The target is a bacterial winged helix DNA-binding domain-containing protein: MPDLDKIIHERARLLILTHLASNEDTEVSFNDIQNKLDFSSGNLSVQLRKLADANYLKIHKTYKDNKPYTTVMITASGAAALKAYLEEMEQIIKSLKK

The starting nanobody, numbered sequentially along its chain, is: QVQLVESGGGLVQAGGSLRLSCAASGFALSTVPAHWYRQAPGKEREWVAAISRSGRVAHYADSVKGRFTISRDNAKNTVYLQMNSLKPEDTAVYYCNVALEEEDDNYAAYWGQGTQVTVSS

This is the structural model for those sequences.
Amino acid sequence: MPDLDKIIHERARLLILTHLASNEDTEVSFNDIQNKLDFSSGNLSVQLRKLADANYLKIHKTYKDNKPYTTVMITASGAAALKAYLEEMEQIIKSLKK
Amino acid sequence: QVQLVESGGGLVQAGGSLRLSCAASGFALSTVPAHWYRQAPGKEREWVAAISRSGRVAHYADSVKGRFTISRDNAKNTVYLQMNSLKPEDTAVYYCNVALEEEDDNYAAYWGQGTQVTVSS
């Protein structure tokens, strides 16, 4: 039976993690995620916090040019969980093609 | 209430093997994926391995691939880490880790107290 990670099996969180995973070893700014994934700042903030609380990403709050600047980066556990999620989704797809 | 307890650590010579256990209580381990982490003195905690809820999918850090095997026994509410061909570099405190839903769509990470593994040359 498919074994889908409930934390990742949510539209916003899946999109956030896949975006972060495609930017290997790079911190991604809050604004970049918001603009590329078309999220409201409030919804993005909530979803990032949920992922961080699960230890799937880390949030870094700092200052750039005297303005608040937030970046995020996927953790190793987040990357491994995403890989496992995608492998389980692949099994679902294969079962439907039979 | 929620508790993770690691055991099975100890002193072993390089090339040896150990099997770690992580016993869970206060929740069903079958409902979540599980992870092993380790922390050497003076270093940050690093991820070692992950196993899916069913145990069908496992992933490993490059430094341990081919030597370590993560497994689970959901009937015993326990996750294992079989460590073979141990190296002095594997010396660390080993932790198991899960993320649990606390309330509707909110999560928290939980950690055990850790078990010490020491690999002598």

Every structure and effect here comes from comparing computer predictions of the interface, and none is measured.

We begin with p.Pro33Lys/p.Ser54Tyr/p.Val57His/p.Asn106Trp, and the predicted effect on binding is strongly negative. In the starting nanobody, Ser54 of CDR2 rests on the target's Asp3 and makes a backbone hydrogen bond to it, while Val57 lies against the target's Ala84 and Glu87. Pro33 in CDR1 and Asn106 in CDR3 only graze the surface. With four larger side chains, the model cannot place the nanobody reliably, and we cannot single out a cause.

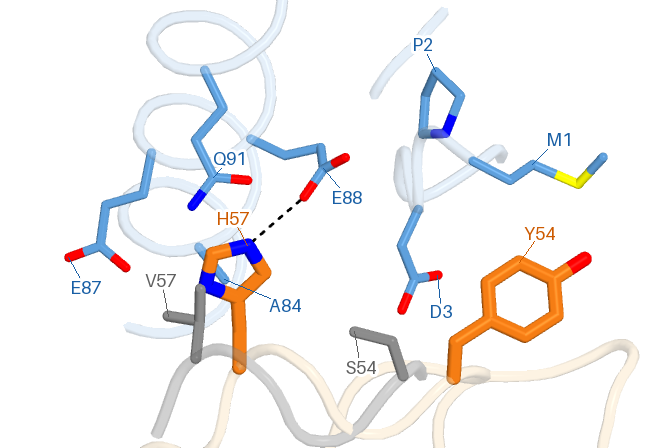
Here are p.Val57His and p.Ser54Tyr, with old side chains in gray, new ones in orange, and target residues, including Asp3, Ala84 and Glu87, in blue. Here and below, any dashes link polar atoms that lie close in one sampled model; the text goes by what most predictions agree on, which may be fewer bonds.

Round two is p.Glu101Tyr. As far as predicted binding goes, it is highly detrimental. Glu101, in CDR3, has no consistent contact in the starting design, yet the tyrosine leaves the docking uncertain. The target's Lys6 is nearby, so losing the negative charge may matter.

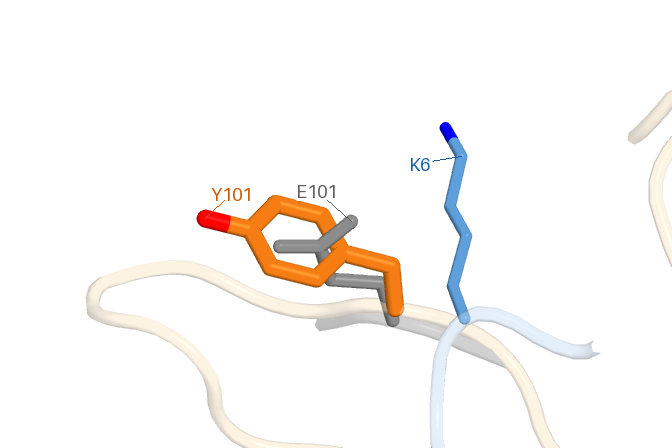
This is p.Glu101Tyr with the target's Lys6.

Round three brings p.Ser52Thr. Predicted outcome: a gain of affinity. Ser52, in CDR2, hydrogen-bonds to the target's Asp3, whereas threonine only brushes Asp3 and Ala84. The contacts alone do not explain the gain, though the branched side chain may steady the loop. This design becomes the running best, and Thr52 is carried forward.

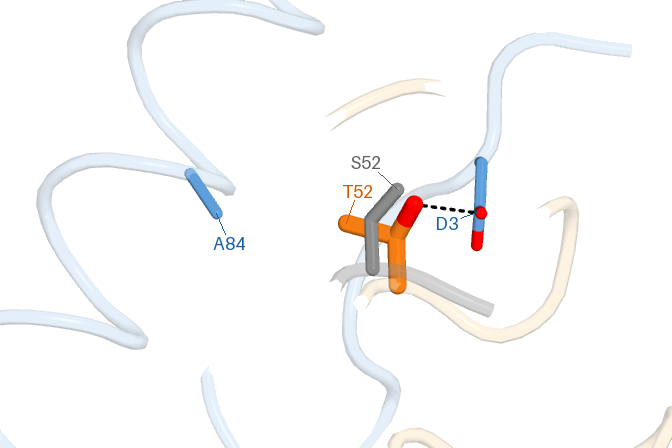
We see p.Ser52Thr beside the target's Asp3 and Ala84.

In round four, the effect of p.Asp105Thr on modelled binding is negative. Asp105, in CDR3, forms salt bridges with the target's Arg13 and Lys50, along with a backbone hydrogen bond to Lys50. Threonine retains only a glancing contact with that lysine. A neutral hydroxyl is presumably a poor substitute for a carboxylate facing two positive charges, and the aspartate stays.

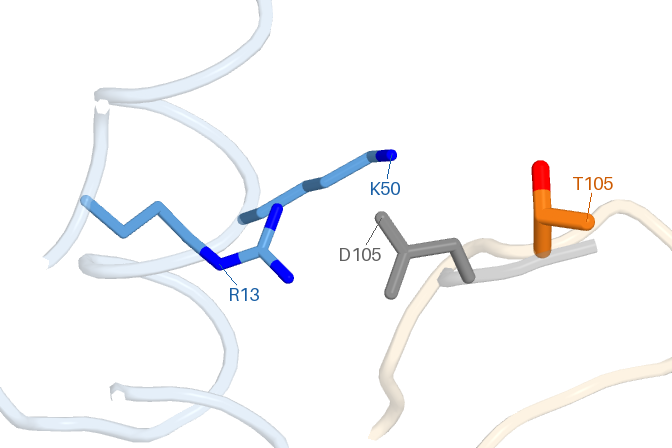
The view shows p.Asp105Thr with the target's Arg13 and Lys50.

Round five combines p.Arg56Asn/p.His59Ile/p.Asp104Gly/p.Tyr107Arg, which is computed to be very detrimental to binding. In the running best, CDR2 uses Arg56 for a salt bridge to the target's Glu88, and His59 to cover the target's Lys83 and Ala84 and hydrogen-bond to its Glu87. In CDR3, Tyr107 leans on the target's Ile7, while Asp104 has no regular partner. No dependable complex emerges after the change. Three contacting side chains go at once, so any of them could be responsible.

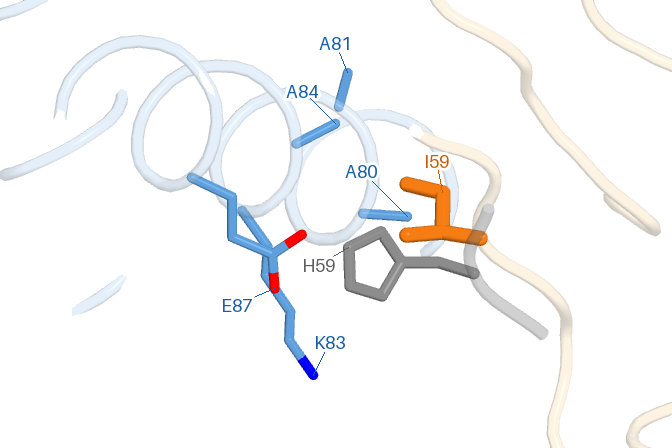
Shown here is p.His59Ile near the target's Lys83, Ala84 and Glu87.

For round six, we have p.Pro33Phe, and the prediction is a loss of affinity. The proline just reaches the target's Asp5, while phenylalanine presses against Asp5, Ala81 and Ala84. The nanobody's Tyr107 also picks up the target's Ala54. But framework Trp47 loses the target's Ser77, and His59 loses its hydrogen bond to the target's Glu87. The ring seems to win its own contacts by displacing others.

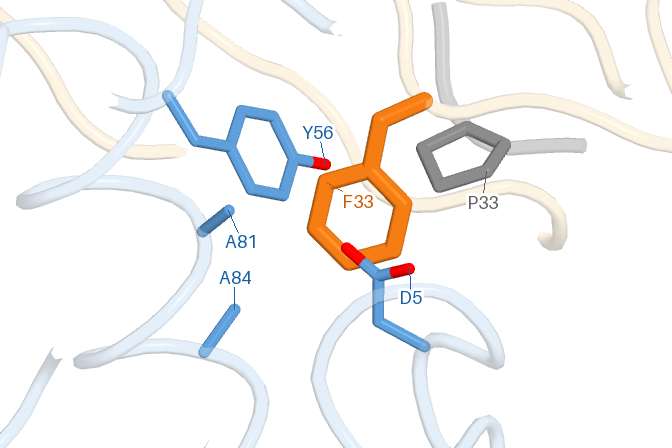
This is p.Pro33Phe among the target's Asp5, Tyr56, Ala81 and Ala84.

Round seven tries p.Ala108Phe, whose expected effect on binding is negative. Alanine at this CDR3 position makes only faint contact with the target's Asp53, and so does phenylalanine. The ring adds no useful packing, and the contacts leave the decline unexplained.

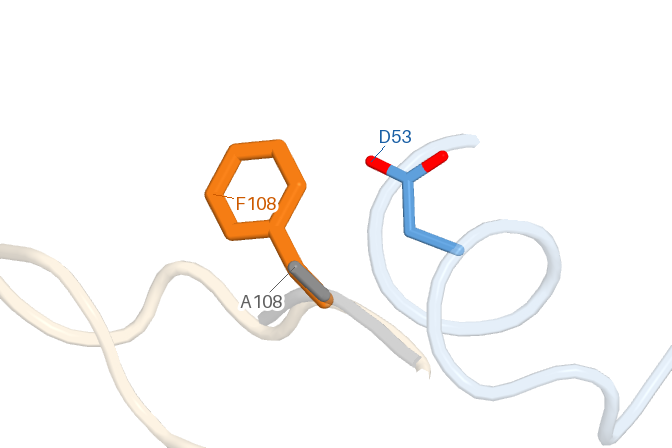
Here p.Ala108Phe appears with the target's Asp53.

Round eight moves next door, to p.Tyr107Glu. For binding the target, this is predicted to be severely detrimental. Tyrosine lays its ring against the target's Ile7, and with glutamate there is no trustworthy binding mode. A charged side chain is probably a bad match for that hydrophobic spot. The arginine in round five fits this reading, although it came with other replacements.

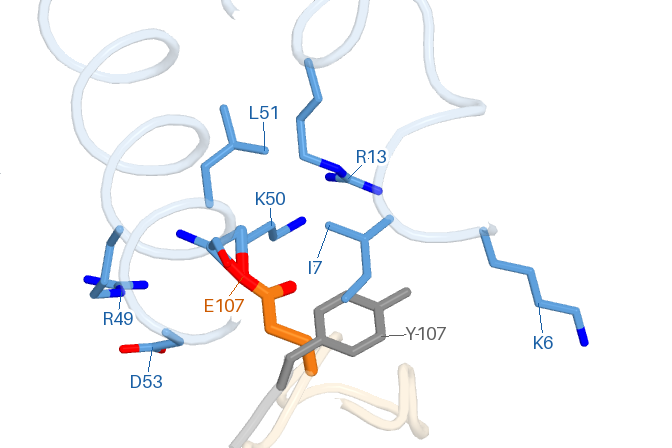
The close-up shows p.Tyr107Glu with target residues including Lys6, Ile7, Arg13 and Lys50.

In round nine we take p.His59Tyr. Predicted outcome: a drop in affinity. Like histidine, tyrosine sits on the target's Lys83 and Ala84 and hydrogen-bonds to Glu87, and it reaches Ala80 as well. Nothing in those contacts accounts for the loss, so touching more of the target is no guarantee of improvement.

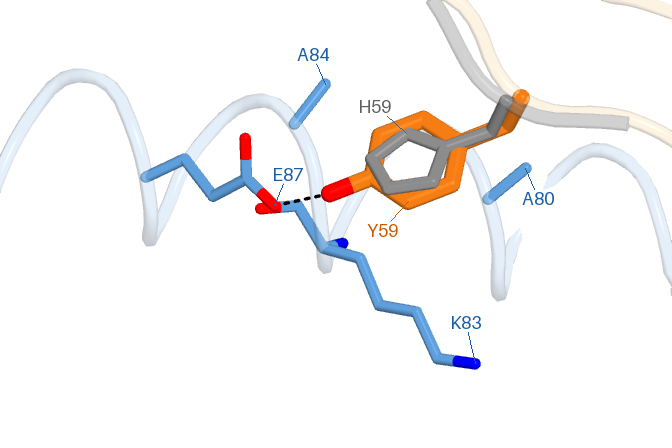
We see p.His59Tyr against the target's Ala80, Lys83, Ala84 and Glu87.

The effect of p.Gly55Tyr, in round ten, is sharply negative for predicted binding. Neither residue makes lasting contact with the target from this CDR2 position, and the damage appears elsewhere. The nanobody's Trp47 comes off the target's Ser77, Arg56 loses its salt bridge to the target's Glu88, and His59 loses its hydrogen bond to the target's Glu87. Glycine allows backbone angles that other residues resist, so it may be holding the loop in shape.

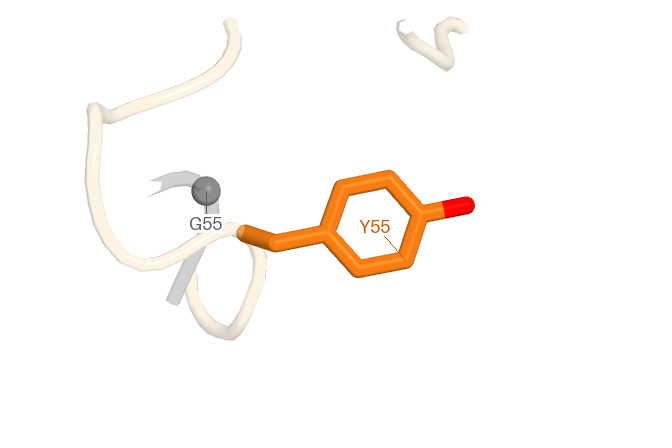
This is p.Gly55Tyr, with no target residue close enough to be drawn.

Round eleven is p.Ala108Arg, and as far as modelled binding goes, it is roughly neutral. Arginine might seem a natural partner for the target's Asp53, but like alanine it merely skims that residue, and no salt bridge forms. Elsewhere, Tyr107 gains the target's Ala54 while Trp47 loses the target's Ser77. The running best is unchanged.

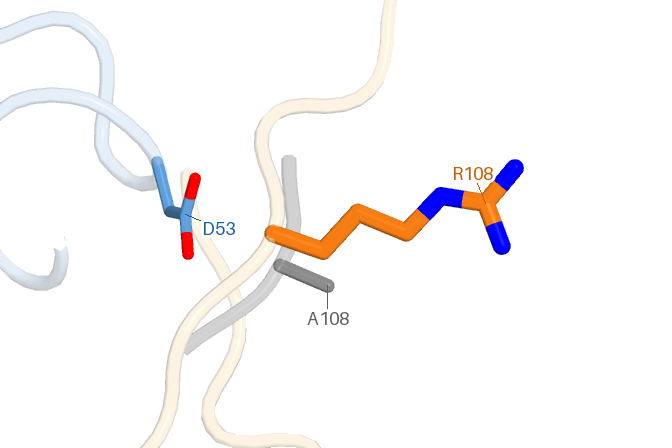
Here is p.Ala108Arg beside the target's Asp53.

Round twelve groups p.Pro33Tyr/p.Glu101Lys/p.Asp105Tyr/p.Asn106Tyr. The computed outcome is a large loss of affinity. In the running best, the nanobody's Glu101 now forms a salt bridge with the target's Lys6, and Asp105 pairs with the target's Arg13 and Lys50, while Pro33 and Asn106 make only marginal contact. Afterward, the model finds no convincing arrangement. Removing both acids, and setting a lysine near a lysine, plausibly contributes, but this round cannot separate the four replacements.

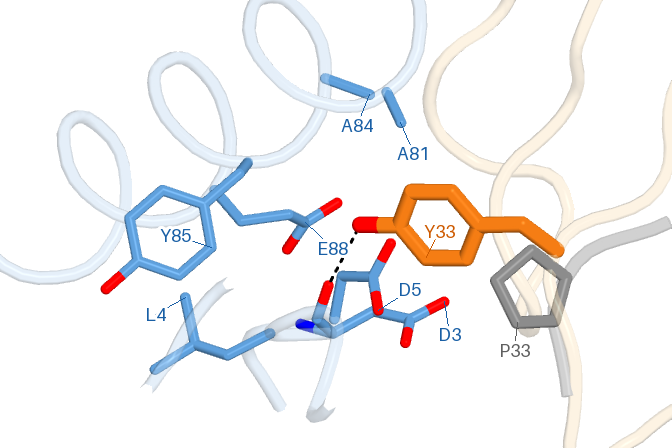
The view shows p.Pro33Tyr with target residues including Asp5, Ala81, Ala84 and Tyr85.

In round thirteen, the predicted effect of p.Val57Phe on binding is positive. In the running best, this CDR2 valine packs only against the target's Ala84. Phenylalanine instead spreads over Glu87, Glu88 and Gln91 along the same helix, and the nanobody's His59 gains the target's Ala80. Those three polar side chains have nonpolar stems, which likely give a broad hydrophobic ring somewhere to rest. Phe57 joins Thr52 in the new running best.

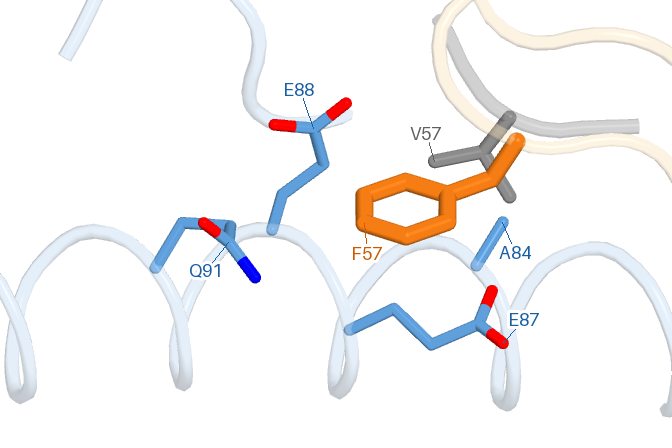
This is p.Val57Phe with the target's Ala84, Glu87, Glu88 and Gln91.

Round fourteen tests p.Ala99His, which is about neutral for expected binding. This CDR3 alanine touches the target's Ala54, and histidine extends to Ile7 too. Framework Tyr37 gains a hydrogen bond to the target's Asn55, Arg53 gains a backbone hydrogen bond to the target's Asp3, and Tyr107 settles on the target's Lys6. However, His35 in CDR1 loses the target's Ser77. The changes may offset one another, and the running best keeps its alanine.

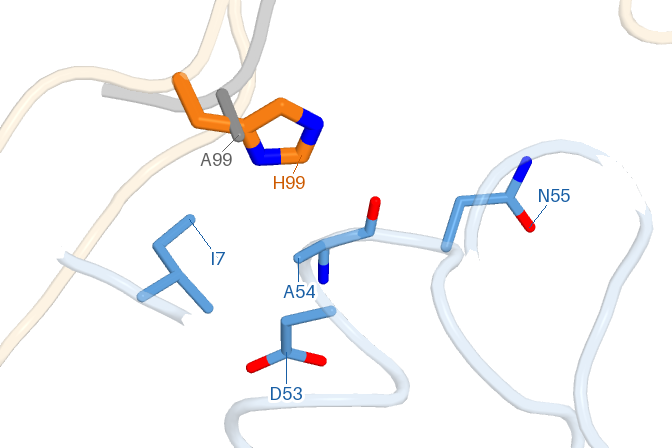
We see p.Ala99His near the target's Ile7, Asp53, Ala54 and Asn55.

Round fifteen makes the replacement p.Glu101Leu. Predicted outcome: a steep loss of affinity. The salt bridge to the target's Lys6 disappears, and leucine finds no stable partner. His35 also leaves the target's Ser77, although Arg53 gains a backbone hydrogen bond to the target's Asp3. Tyrosine and leucine each do badly here alone, as does the combination containing lysine, which suggests that the negative charge matters.

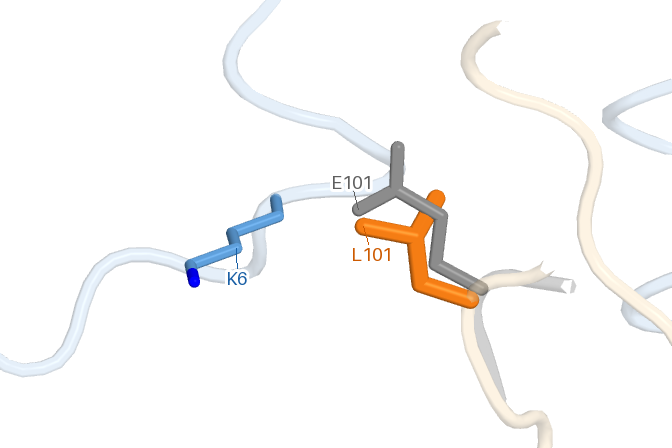
Here p.Glu101Leu appears with the target's Lys6.

In round sixteen, the effect of p.Arg53Asn/p.Ala99His/p.Asp104Asn/p.Ala108Val on predicted binding is positive. In CDR2, Asn53 gives up arginine's salt bridge to the target's Asp3, but still rests on that residue and hydrogen-bonds to the backbone of the target's Pro2. His99 again adds the target's Ile7 to its contact with Ala54. Position 104 stays free of steady contacts, and Val108 loses alanine's slight touch on the target's Asp53.

Around them, the nanobody's Pro33 and Thr52 close onto the target's Asp5 and Ala84, respectively, and Tyr37 trades a hydrogen bond to the target's Ser77 for one to Asn55. His35 loses the target's Ser77, and Ser54 loses its backbone hydrogen bond to the target's Asp3. Histidine at 99 changed little alone, and the other three are untested singly, so the credit belongs to the set. All four are kept.

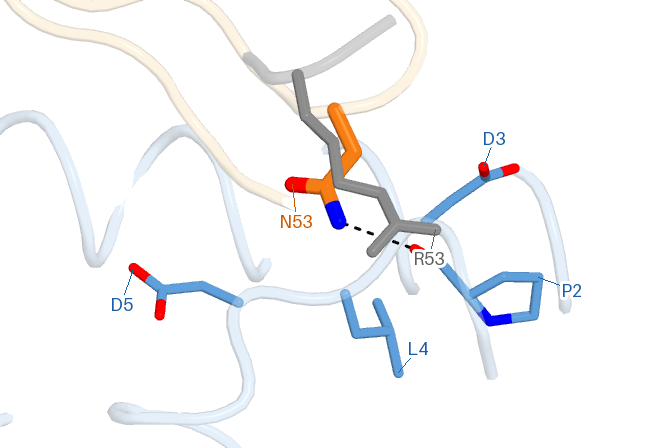
The close-up shows p.Arg53Asn with the target's Pro2, Asp3, Leu4 and Asp5.

That makes the overall best p.Ser52Thr/p.Arg53Asn/p.Val57Phe/p.Ala99His/p.Asp104Asn/p.Ala108Val, with a confidently modelled interface and far better predicted binding than the start.

Its sequence is: QVQLVESGGGLVQAGGSLRLSCAASGFALSTVPAHWYRQAPGKEREWVAAITNSGRFAHYADSVKGRFTISRDNAKNTVYLQMNSLKPEDTAVYYCNVHLEEENDNYVAYWGQGTQVTVSS

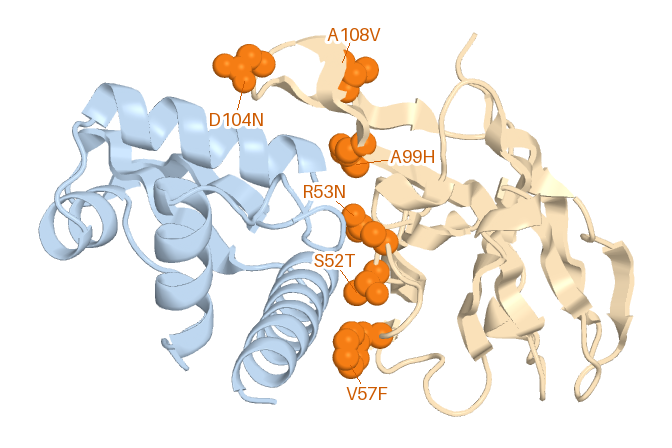
The whole final complex shows the target in pale blue, the nanobody in pale orange, and side chains that differ from the start as orange spheres.

So what does this target want? Along its helix from Ala76 to Gln91, the predictions favor ring side chains on the nanobody: Trp47 over Ala76, Ser77 and Ala80, His59 over Lys83 and Ala84 with a hydrogen bond to Glu87, and Phe57 reaching Gln91. In the final model, the nanobody's Thr52 and Ser54 hydrogen-bond to the target's Glu88, and Arg56 bridges the target's Glu88 and Asp3. Nearby, Asn53 holds the target's Pro2 backbone, and Gly55 apparently preserves the loop.

In CDR3, the predictions favor an acid at 105 for the target's Arg13 and Lys50, and a tyrosine at 107 for its Ile7, where His99 also packs. They favor keeping Glu101 too, although its salt bridge is not a steady feature of the final model. They disfavor removing those two acids, putting a charge at 107, and placing bulky aromatic side chains at 33, 55 or 108, or tyrosine at 59.